Client: The target is a class I SAM-dependent methyltransferase from Actinomycetes.

Target sequence: MDASGRRTVWDTSEVADDFVLWDDTIGWQWGYPFVFEQLRLVRPDVRVLVDVGCGPGKVAHRAAEDHDLRVHAVDISPRMLALATARYGQPRITFHQAAGWDLPFLDDASVDAAMSCFVLVCVPRREQAQAIAAEAYRVLRPGGRFAVLNAHPGHTGVTFDSFQIGRPGAAYRAGDPIPVRLRRTDGAWVDIVDTYWPAETYHEMLSDVGFAHVWQSVPLLADARRRHGPEAGALERWATERKAPPFLLTVGEK

Starting minibinder: MTLDDLRALFDVDDLDEEEAREFLRGYEFAREVFGEPPDEGRFVAAFRQLKERNPEAYRFLFVD

Modelled complex:
Amino acid sequence: MDASGRRTVWDTSEVADDFVLWDDTIGWQWGYPFVFEQLRLVRPDVRVLVDVGCGPGKVAHRAAEDHDLRVHAVDISPRMLALATARYGQPRITFHQAAGWDLPFLDDASVDAAMSCFVLVCVPRREQAQAIAAEAYRVLRPGGRFAVLNAHPGHTGVTFDSFQIGRPGAAYRAGDPIPVRLRRTDGAWVDIVDTYWPAETYHEMLSDVGFAHVWQSVPLLADARRRHGPEAGALERWATERKAPPFLLTVGEK
Amino acid sequence: MTLDDLRALFDVDDLDEEEAREFLRGYEFAREVFGEPPDEGRFVAAFRQLKERNPEAYRFLFVD
Repeated sequence: MDASGRRTVWDTSEVADDFVLWDDTIGWQWGYPFVFEQLRLVRPDVRVLVDVGCGPGKVAHRAAEDHDLRVHAVDISPRMLALATARYGQPRITFHQAAGWDLPFLDDASVDAAMSCFVLVCVPRREQAQAIAAEAYRVLRPGGRFAVLNAHPGHTGVTFDSFQIGRPGAAYRAGDPIPVRLRRTDGAWVDIVDTYWPAETYHEMLSDVGFAHVWQSVPLLADARRRHGPEAGALERWATERKAPPFLLTVGEK
Repeated sequence: MTLDDLRALFDVDDLDEEEAREFLRGYEFAREVFGEPPDEGRFVAAFRQLKERNPEAYRFLFVD
């Protein structure tokens, strides 16, 4: 965003290309399927999904394909949207350039489910992150769910398969800039800066905007085995993730 | 690639010359960034959707 190193990188071609190339296998093993599960995308009454901060579009694409959903895929970055549309465009996905806190193309109570994956860490102030949650709340129908996926804030300094947030031994407070390393599919690690939010802050962001029920979920080895089969998590690449869950989900029901 | 070749390959008979040049530029750019050819049907859909709904993203991908 500015000289502090926050958020300024999302509008540049280098950052967009790096995120297109992020090795997201860890996300599909330990994260995104559980987002879809919490949103209950298999239910026949869930037909319209908004993906707030869709980035390269892969998650929105999988939701649309696997669950035959209409998806509104939203990102502030025109570069991300151009790349996402070109790679993952399809009739059931509409891409929108917008800030996540301002979705004027969606009416009140017009969507059945909402998700925001690795996005609330991209804004420097709690009020901005909470405004994203407030806009998700506005567009959701009564009984609809908003799911937020992030790196688990209790595991700073831990090197997972393709990412690390924070330095070993460092302590972070709500709103602090935090270094993040991401591994690309070509094996290269790249550096970005996010905003640190503790688990309780994610919960507060959703409860403060009016979600009637808010809960948090941490996908564990048992969850991966239930979802992916009994051999899930057994590969050596998951040795760390078997012991320290890489992600936190925060879910609000309207 | 000629305009006729492009129109036949991508089933986009309605494009004028300027649109066809923009389409081809975007296709080659996407191929370079992804390291593989984009899916043809998806790319046609992206071209039309971005032109109609997101002019800034359209210009990024299809226009210098």

Consultant: Every structure and effect I describe is computed, with outcomes judged from a predicted interface rather than measured.

Client: The first step is E36Y+R42Y, in a binder loop and helix 3, neither with reliably known contacts. Is it likely to make the binder stickier?

Consultant: No, likely less sticky. Two charged side chains become aromatic, but neither design docks convincingly, so contacts offer no explanation.

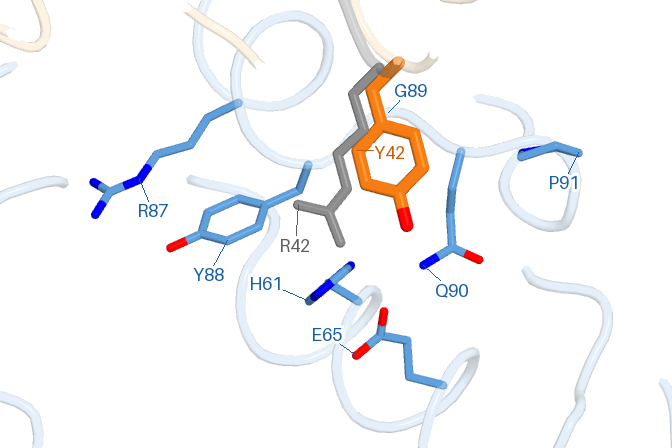
R42Y near target R87, Y88 and G89, with the old side chain gray, the new one orange and target residues blue. Throughout, dashed lines are the polar contacts of just the one model drawn; the text counts only contacts that most of the models share.

Client: Is R53A+N54K likely to harm binding? These binder residues, where helix 3 ends, have no dependable contacts.

Consultant: Yes, likely harmful. The positive charge moves along by one position, the placement stays uncertain, and neither mutation can be singled out.

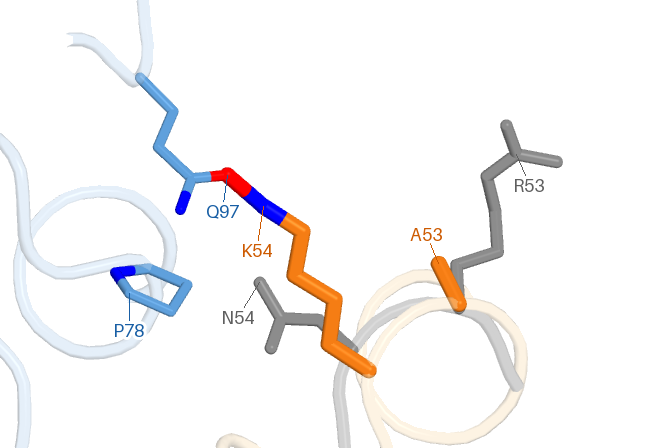
R53A+N54K near target P78 and Q97, with the old binder laid onto the new pose.

Client: Does A30G+E56R, at binder positions in helices 2 and 4 with no established partners, leave binding unchanged?

Consultant: No, predicted binding goes down. Glycine may loosen the helix and arginine reverses a charge, but without a trustworthy pose these are guesses.

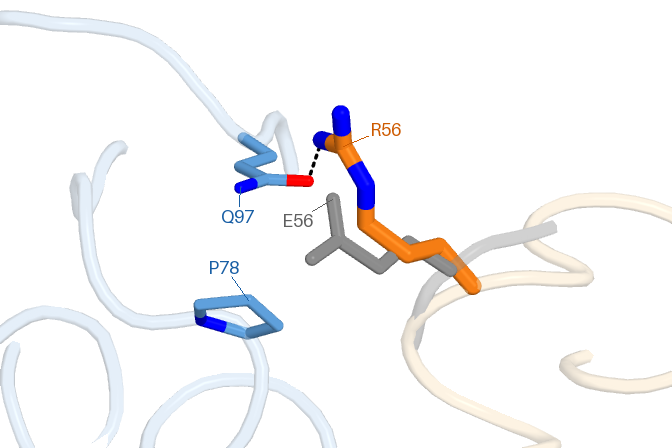
E56R near target P78 and Q97.

Client: Would A30V alone, at that same unplaced alanine, be considered affinity-maturing?

Consultant: No, predicted affinity stays about flat. The slightly larger side chain leaves the docking unresolved, and the starting design remains the baseline.

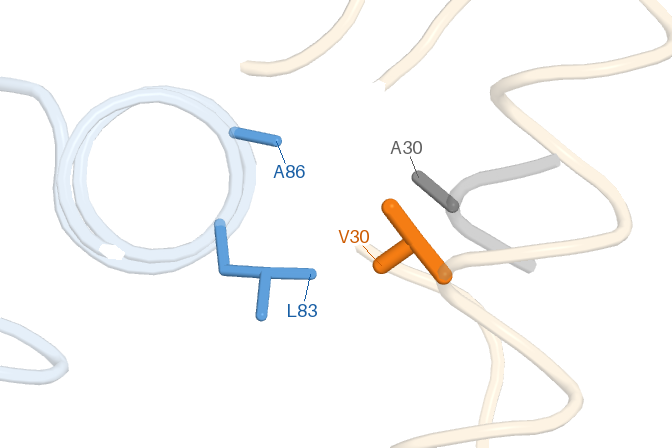
A30V near target L83 and A86.

Client: Comment on whether Q49E favours or disfavours binding. The binder's Q49, in helix 3, has no assignable contacts.

Consultant: It strongly favours predicted binding and becomes the baseline. The binder now docks in a defined way, although E49 only grazes target T85. The added negative charge might suit this arginine-bearing surface, but so slight a contact does not explain the gain.

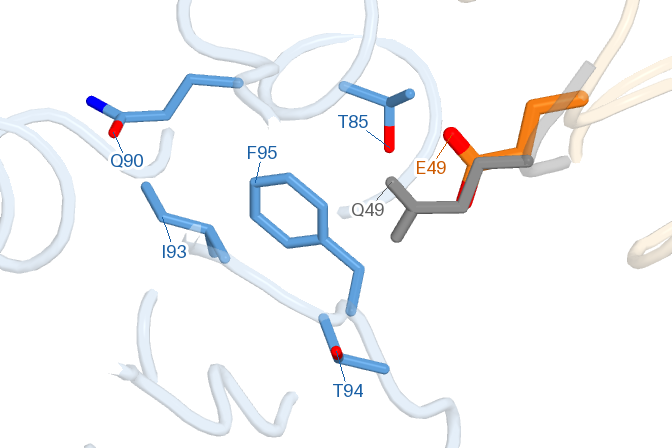
Q49E near target T85, T94 and F95.

Client: The binder's A30 makes no consistent target contact in this baseline. Is A30M likely to make it stickier?

Consultant: No, likely far less sticky, and the defined pose disappears. Valine made little difference earlier, though in an undocked design. Perhaps the longer methionine disturbs the binder's own packing.

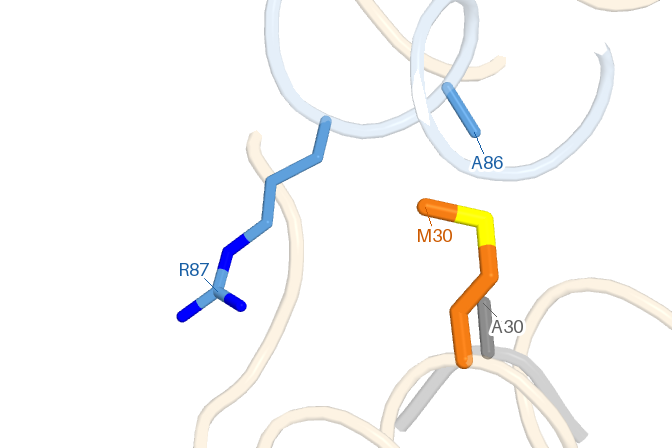
A30M near target A86 and R87, with the variant laid onto the earlier design's pose.

Client: The binder's F60, in helix 4, rests against target R79, A82 and L83. Is F60K likely to be harmful?

Consultant: Yes, likely very harmful. K60 lies against target P78 and R79, with a backbone hydrogen bond to R79. Binder F29 gains contact with target D17, R79 and L83, but binder N54 and E56 lose their hydrogen bonds to target Q97. Those losses, and a positive charge beside an arginine, may account for it.

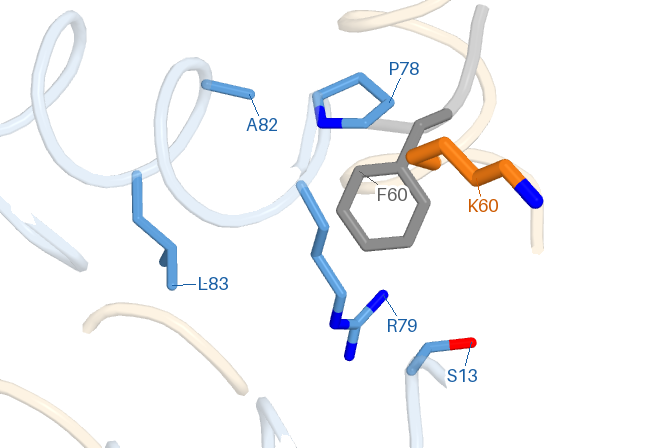
F60K near target P78, R79, A82 and L83.

Client: Does F34L+F60Q leave binding unchanged? Binder F34, in helix 2, leans on target L83 and R87, while F60 covers R79, A82 and L83.

Consultant: No, predicted binding drops sharply, and no reliable pose remains. Both rings leave the patch around target L83 together, so their shares of the loss cannot be separated.

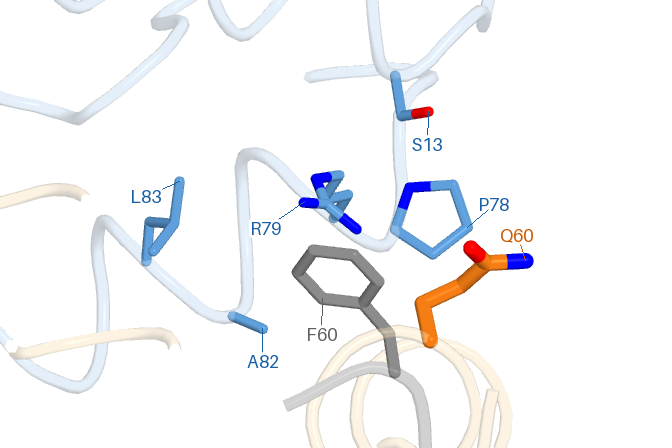
F60Q near target R79, A82 and L83.

Client: The binder's loop residue E36 forms a salt bridge with target R87. Would E36D be considered affinity-maturing?

Consultant: No, it badly erodes predicted affinity, and the docking becomes uncertain. Aspartate keeps the charge but is one carbon shorter, which suggests the bridge needs glutamate's reach.

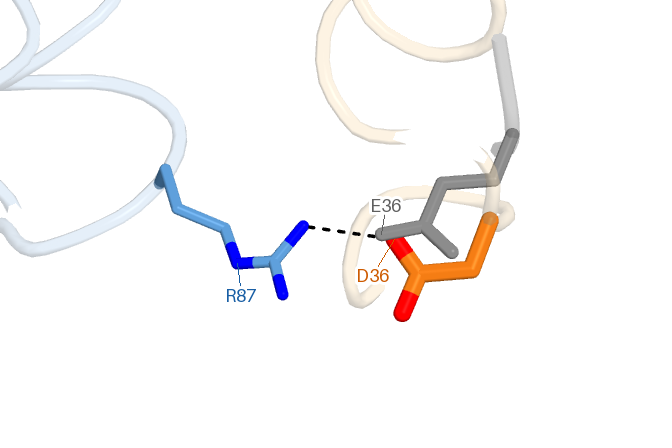
E36D near target R87.

Client: Comment on N54M. The binder's N54, in the loop before helix 4, hydrogen-bonds to target Q97.

Consultant: It favours predicted binding and joins Q49E in the baseline. M54 settles against target L81 and F95, and binder R53 gains a hydrogen bond to the backbone of F95. A flexible, oily side chain plausibly suits those hydrophobic neighbours well enough to repay the lost polar bond.

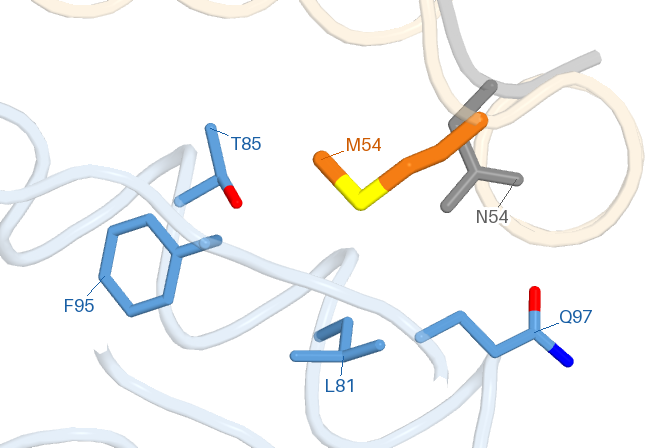
N54M near target L81, F95 and Q97.

Client: Is D5E likely to make the binder stickier? Its D5, in helix 1, has no lasting target contact.

Consultant: No, likely about unchanged, so it is not kept. E5 also stays clear of the target, as fits a conservative change outside the interface. Binder R42 picks up contact with target A86 to no evident benefit.

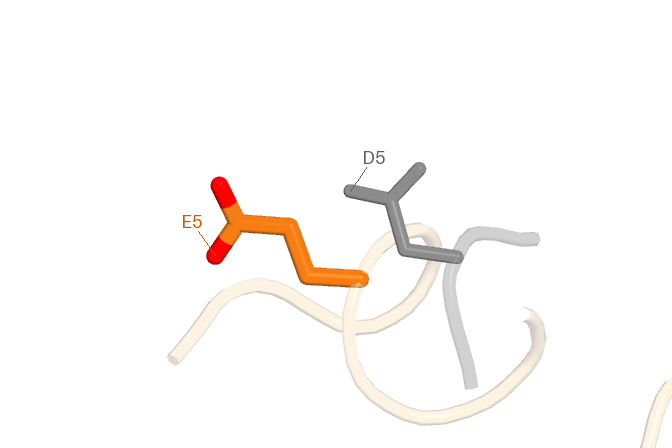
D5E, with no target residue close enough to be drawn.

Client: Binder F43, in helix 3, touches target A86, while E56 meets target P78 and hydrogen-bonds to Q97. Is F43L+E56G likely to be harmful?

Consultant: Yes, likely very harmful, with no credible pose left. The pair removes a ring and a hydrogen-bonding side chain and puts glycine in a helix. Any of these could contribute.

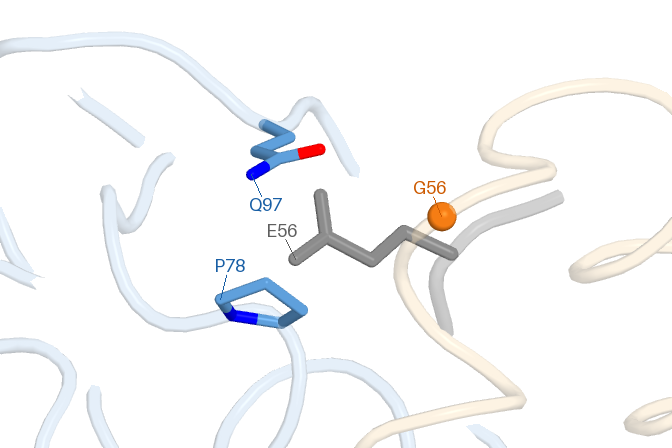
E56G near target P78 and Q97.

Client: The binder's R42 lies along target R87, Y88 and G89, hydrogen-bonding to the backbones of R87 and G89. Does R42F leave binding unchanged?

Consultant: No, predicted binding falls steeply. F42 touches target G89 and Q90 but cannot donate those hydrogen bonds. Arginine probably suits the exposed carbonyls where the target helix ends, which also fits the earlier decline with the pair containing R42Y.

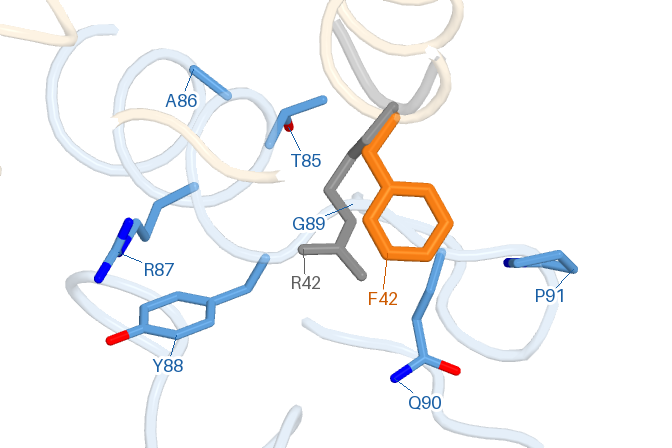
R42F near target R87, Y88, G89 and Q90.

Client: Would E56F be considered affinity-maturing? It replaces the binder glutamate that touches target P78 and hydrogen-bonds to Q97.

Consultant: No, it greatly erodes predicted affinity. F56 only brushes both residues, and the hydrogen bond is gone. This single mutation suggests that the position needs a polar partner for target Q97, and bulk is no substitute.

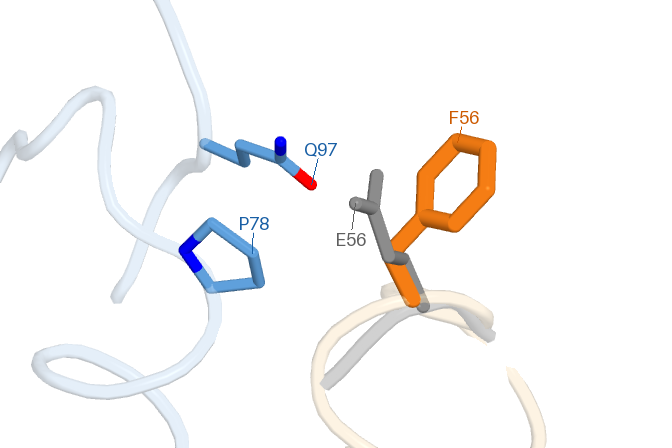
E56F near target P78 and Q97.

Client: Comment on F34I. In this baseline, binder F34 spans target L83, A86 and R87.

Consultant: It strongly disfavours predicted binding. Of those residues, I34 reaches only R87. Like the leucine tried earlier, isoleucine is hydrophobic but probably lacks the breadth to cover this patch.

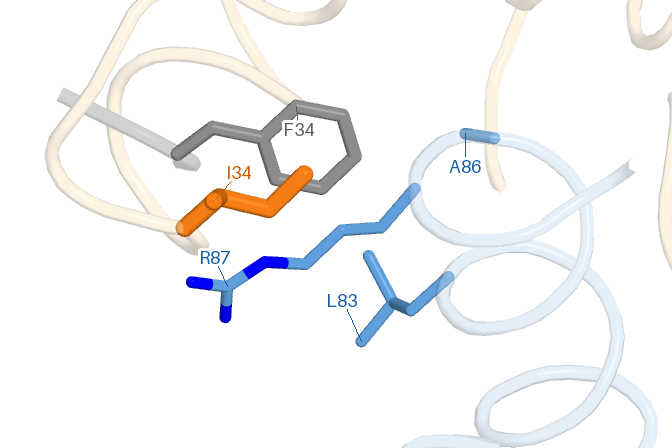
F34I near target L83, A86 and R87.

Client: Is F29V+F60A likely to make the binder stickier? Its F29, in helix 2, has no regular target contact, and F60 still sits on target R79, A82 and L83.

Consultant: Yes, likely far stickier, and both enter the baseline. V29 skims target R79, while A60 nestles against P78 and R79 with a backbone hydrogen bond to R79. Binder V33 and F34 now reach target V20, and R42 meets A86, though M54 leaves L81.

Removing both rings may let helix 2 seat more closely. K60 made the same local contacts as A60 and fared poorly, so those cannot be the whole explanation, and neither mutation earns the credit alone.

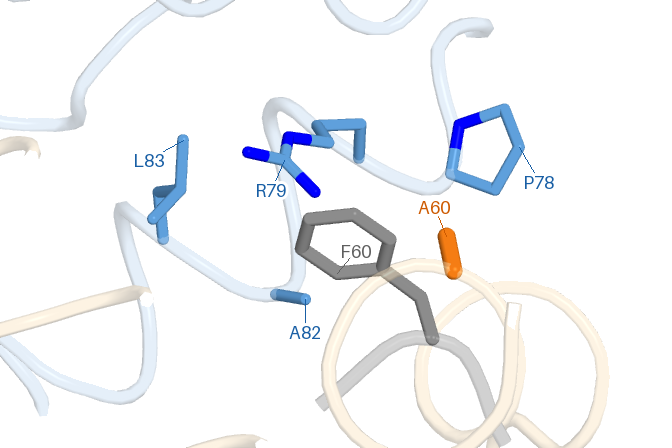
F60A near target P78, R79, A82 and L83.

Client: In binder helix 4, E56 contacts target P78 and Q97, hydrogen-bonding to the latter, and A57 touches P78. Is E56L+A57Y likely to be harmful?

Consultant: Yes, likely very harmful. Y57 reaches target P78, L81, A82 and Q97, bonding to the Q97 backbone, and binder L61 gains target L83. But L56 keeps only glancing contacts, and binder R42 loses its backbone bond to target R87 and its packing against Y88 and G89. The tyrosine may tilt the binder, although losing E56 could be enough.

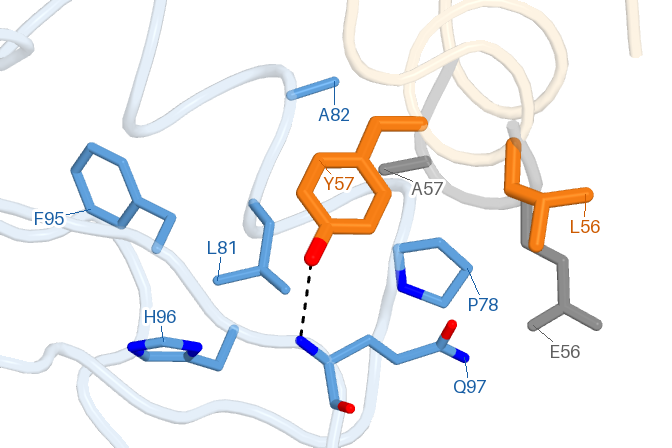
E56L+A57Y near target P78, L81, A82 and Q97.

Client: The binder's A46, in helix 3, sits against target T85 and A86. Does A46L leave binding unchanged?

Consultant: No, predicted binding goes far down. L46 touches the same residues, while binder R42 loses contact with target A86 and R87, including the backbone bond to R87. The larger side chain probably wedges the helices apart.

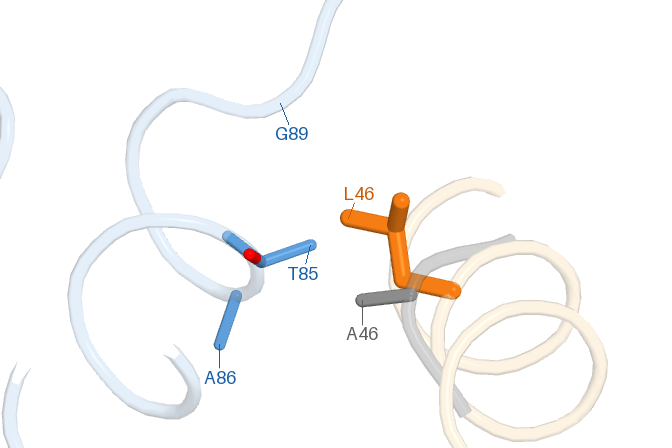
A46L near target T85, A86 and G89.

Client: Which design comes out best overall?

Consultant: The one carrying F29V+Q49E+N54M+F60A, which has a confidently modelled interface and far better predicted binding than the start.

Final sequence: MTLDDLRALFDVDDLDEEEAREFLRGYEVAREVFGEPPDEGRFVAAFRELKERMPEAYRALFVD

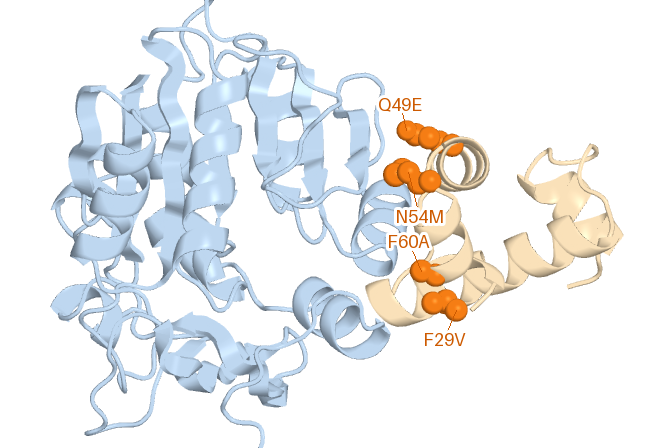
The whole final complex, with the target pale blue, the binder pale orange and side chains that differ from the start as orange spheres.

Client: What does this target want from a binder?

Consultant: The predictions favor covering the target helix from P78 to Y88 with nonpolar side chains, flanked by polar anchors. On the binder, that means a broad ring at F34 over target V20, L83, A86 and R87, and a small A46 against T85 and A86. Binder V33, F43, L50, A57 and L61 complete the packing, though none is tested alone.

The favored anchors are binder E36 reaching target R87, R42 bonding to the backbones of R87 and G89, and E56 bonding to Q97. Hydrophobic M54 suits target F95, whose backbone also bonds to binder R53. E49 is favored for unclear reasons, and the small V29 and A60 as a pair.

In the binder, the predictions argue against shortening E36, replacing R42 or E56 with nonpolar residues, giving up the F34 ring, adding bulk at 46, and placing methionine at 30 or lysine at 60. New contacts tend not to pay when the existing anchors slip.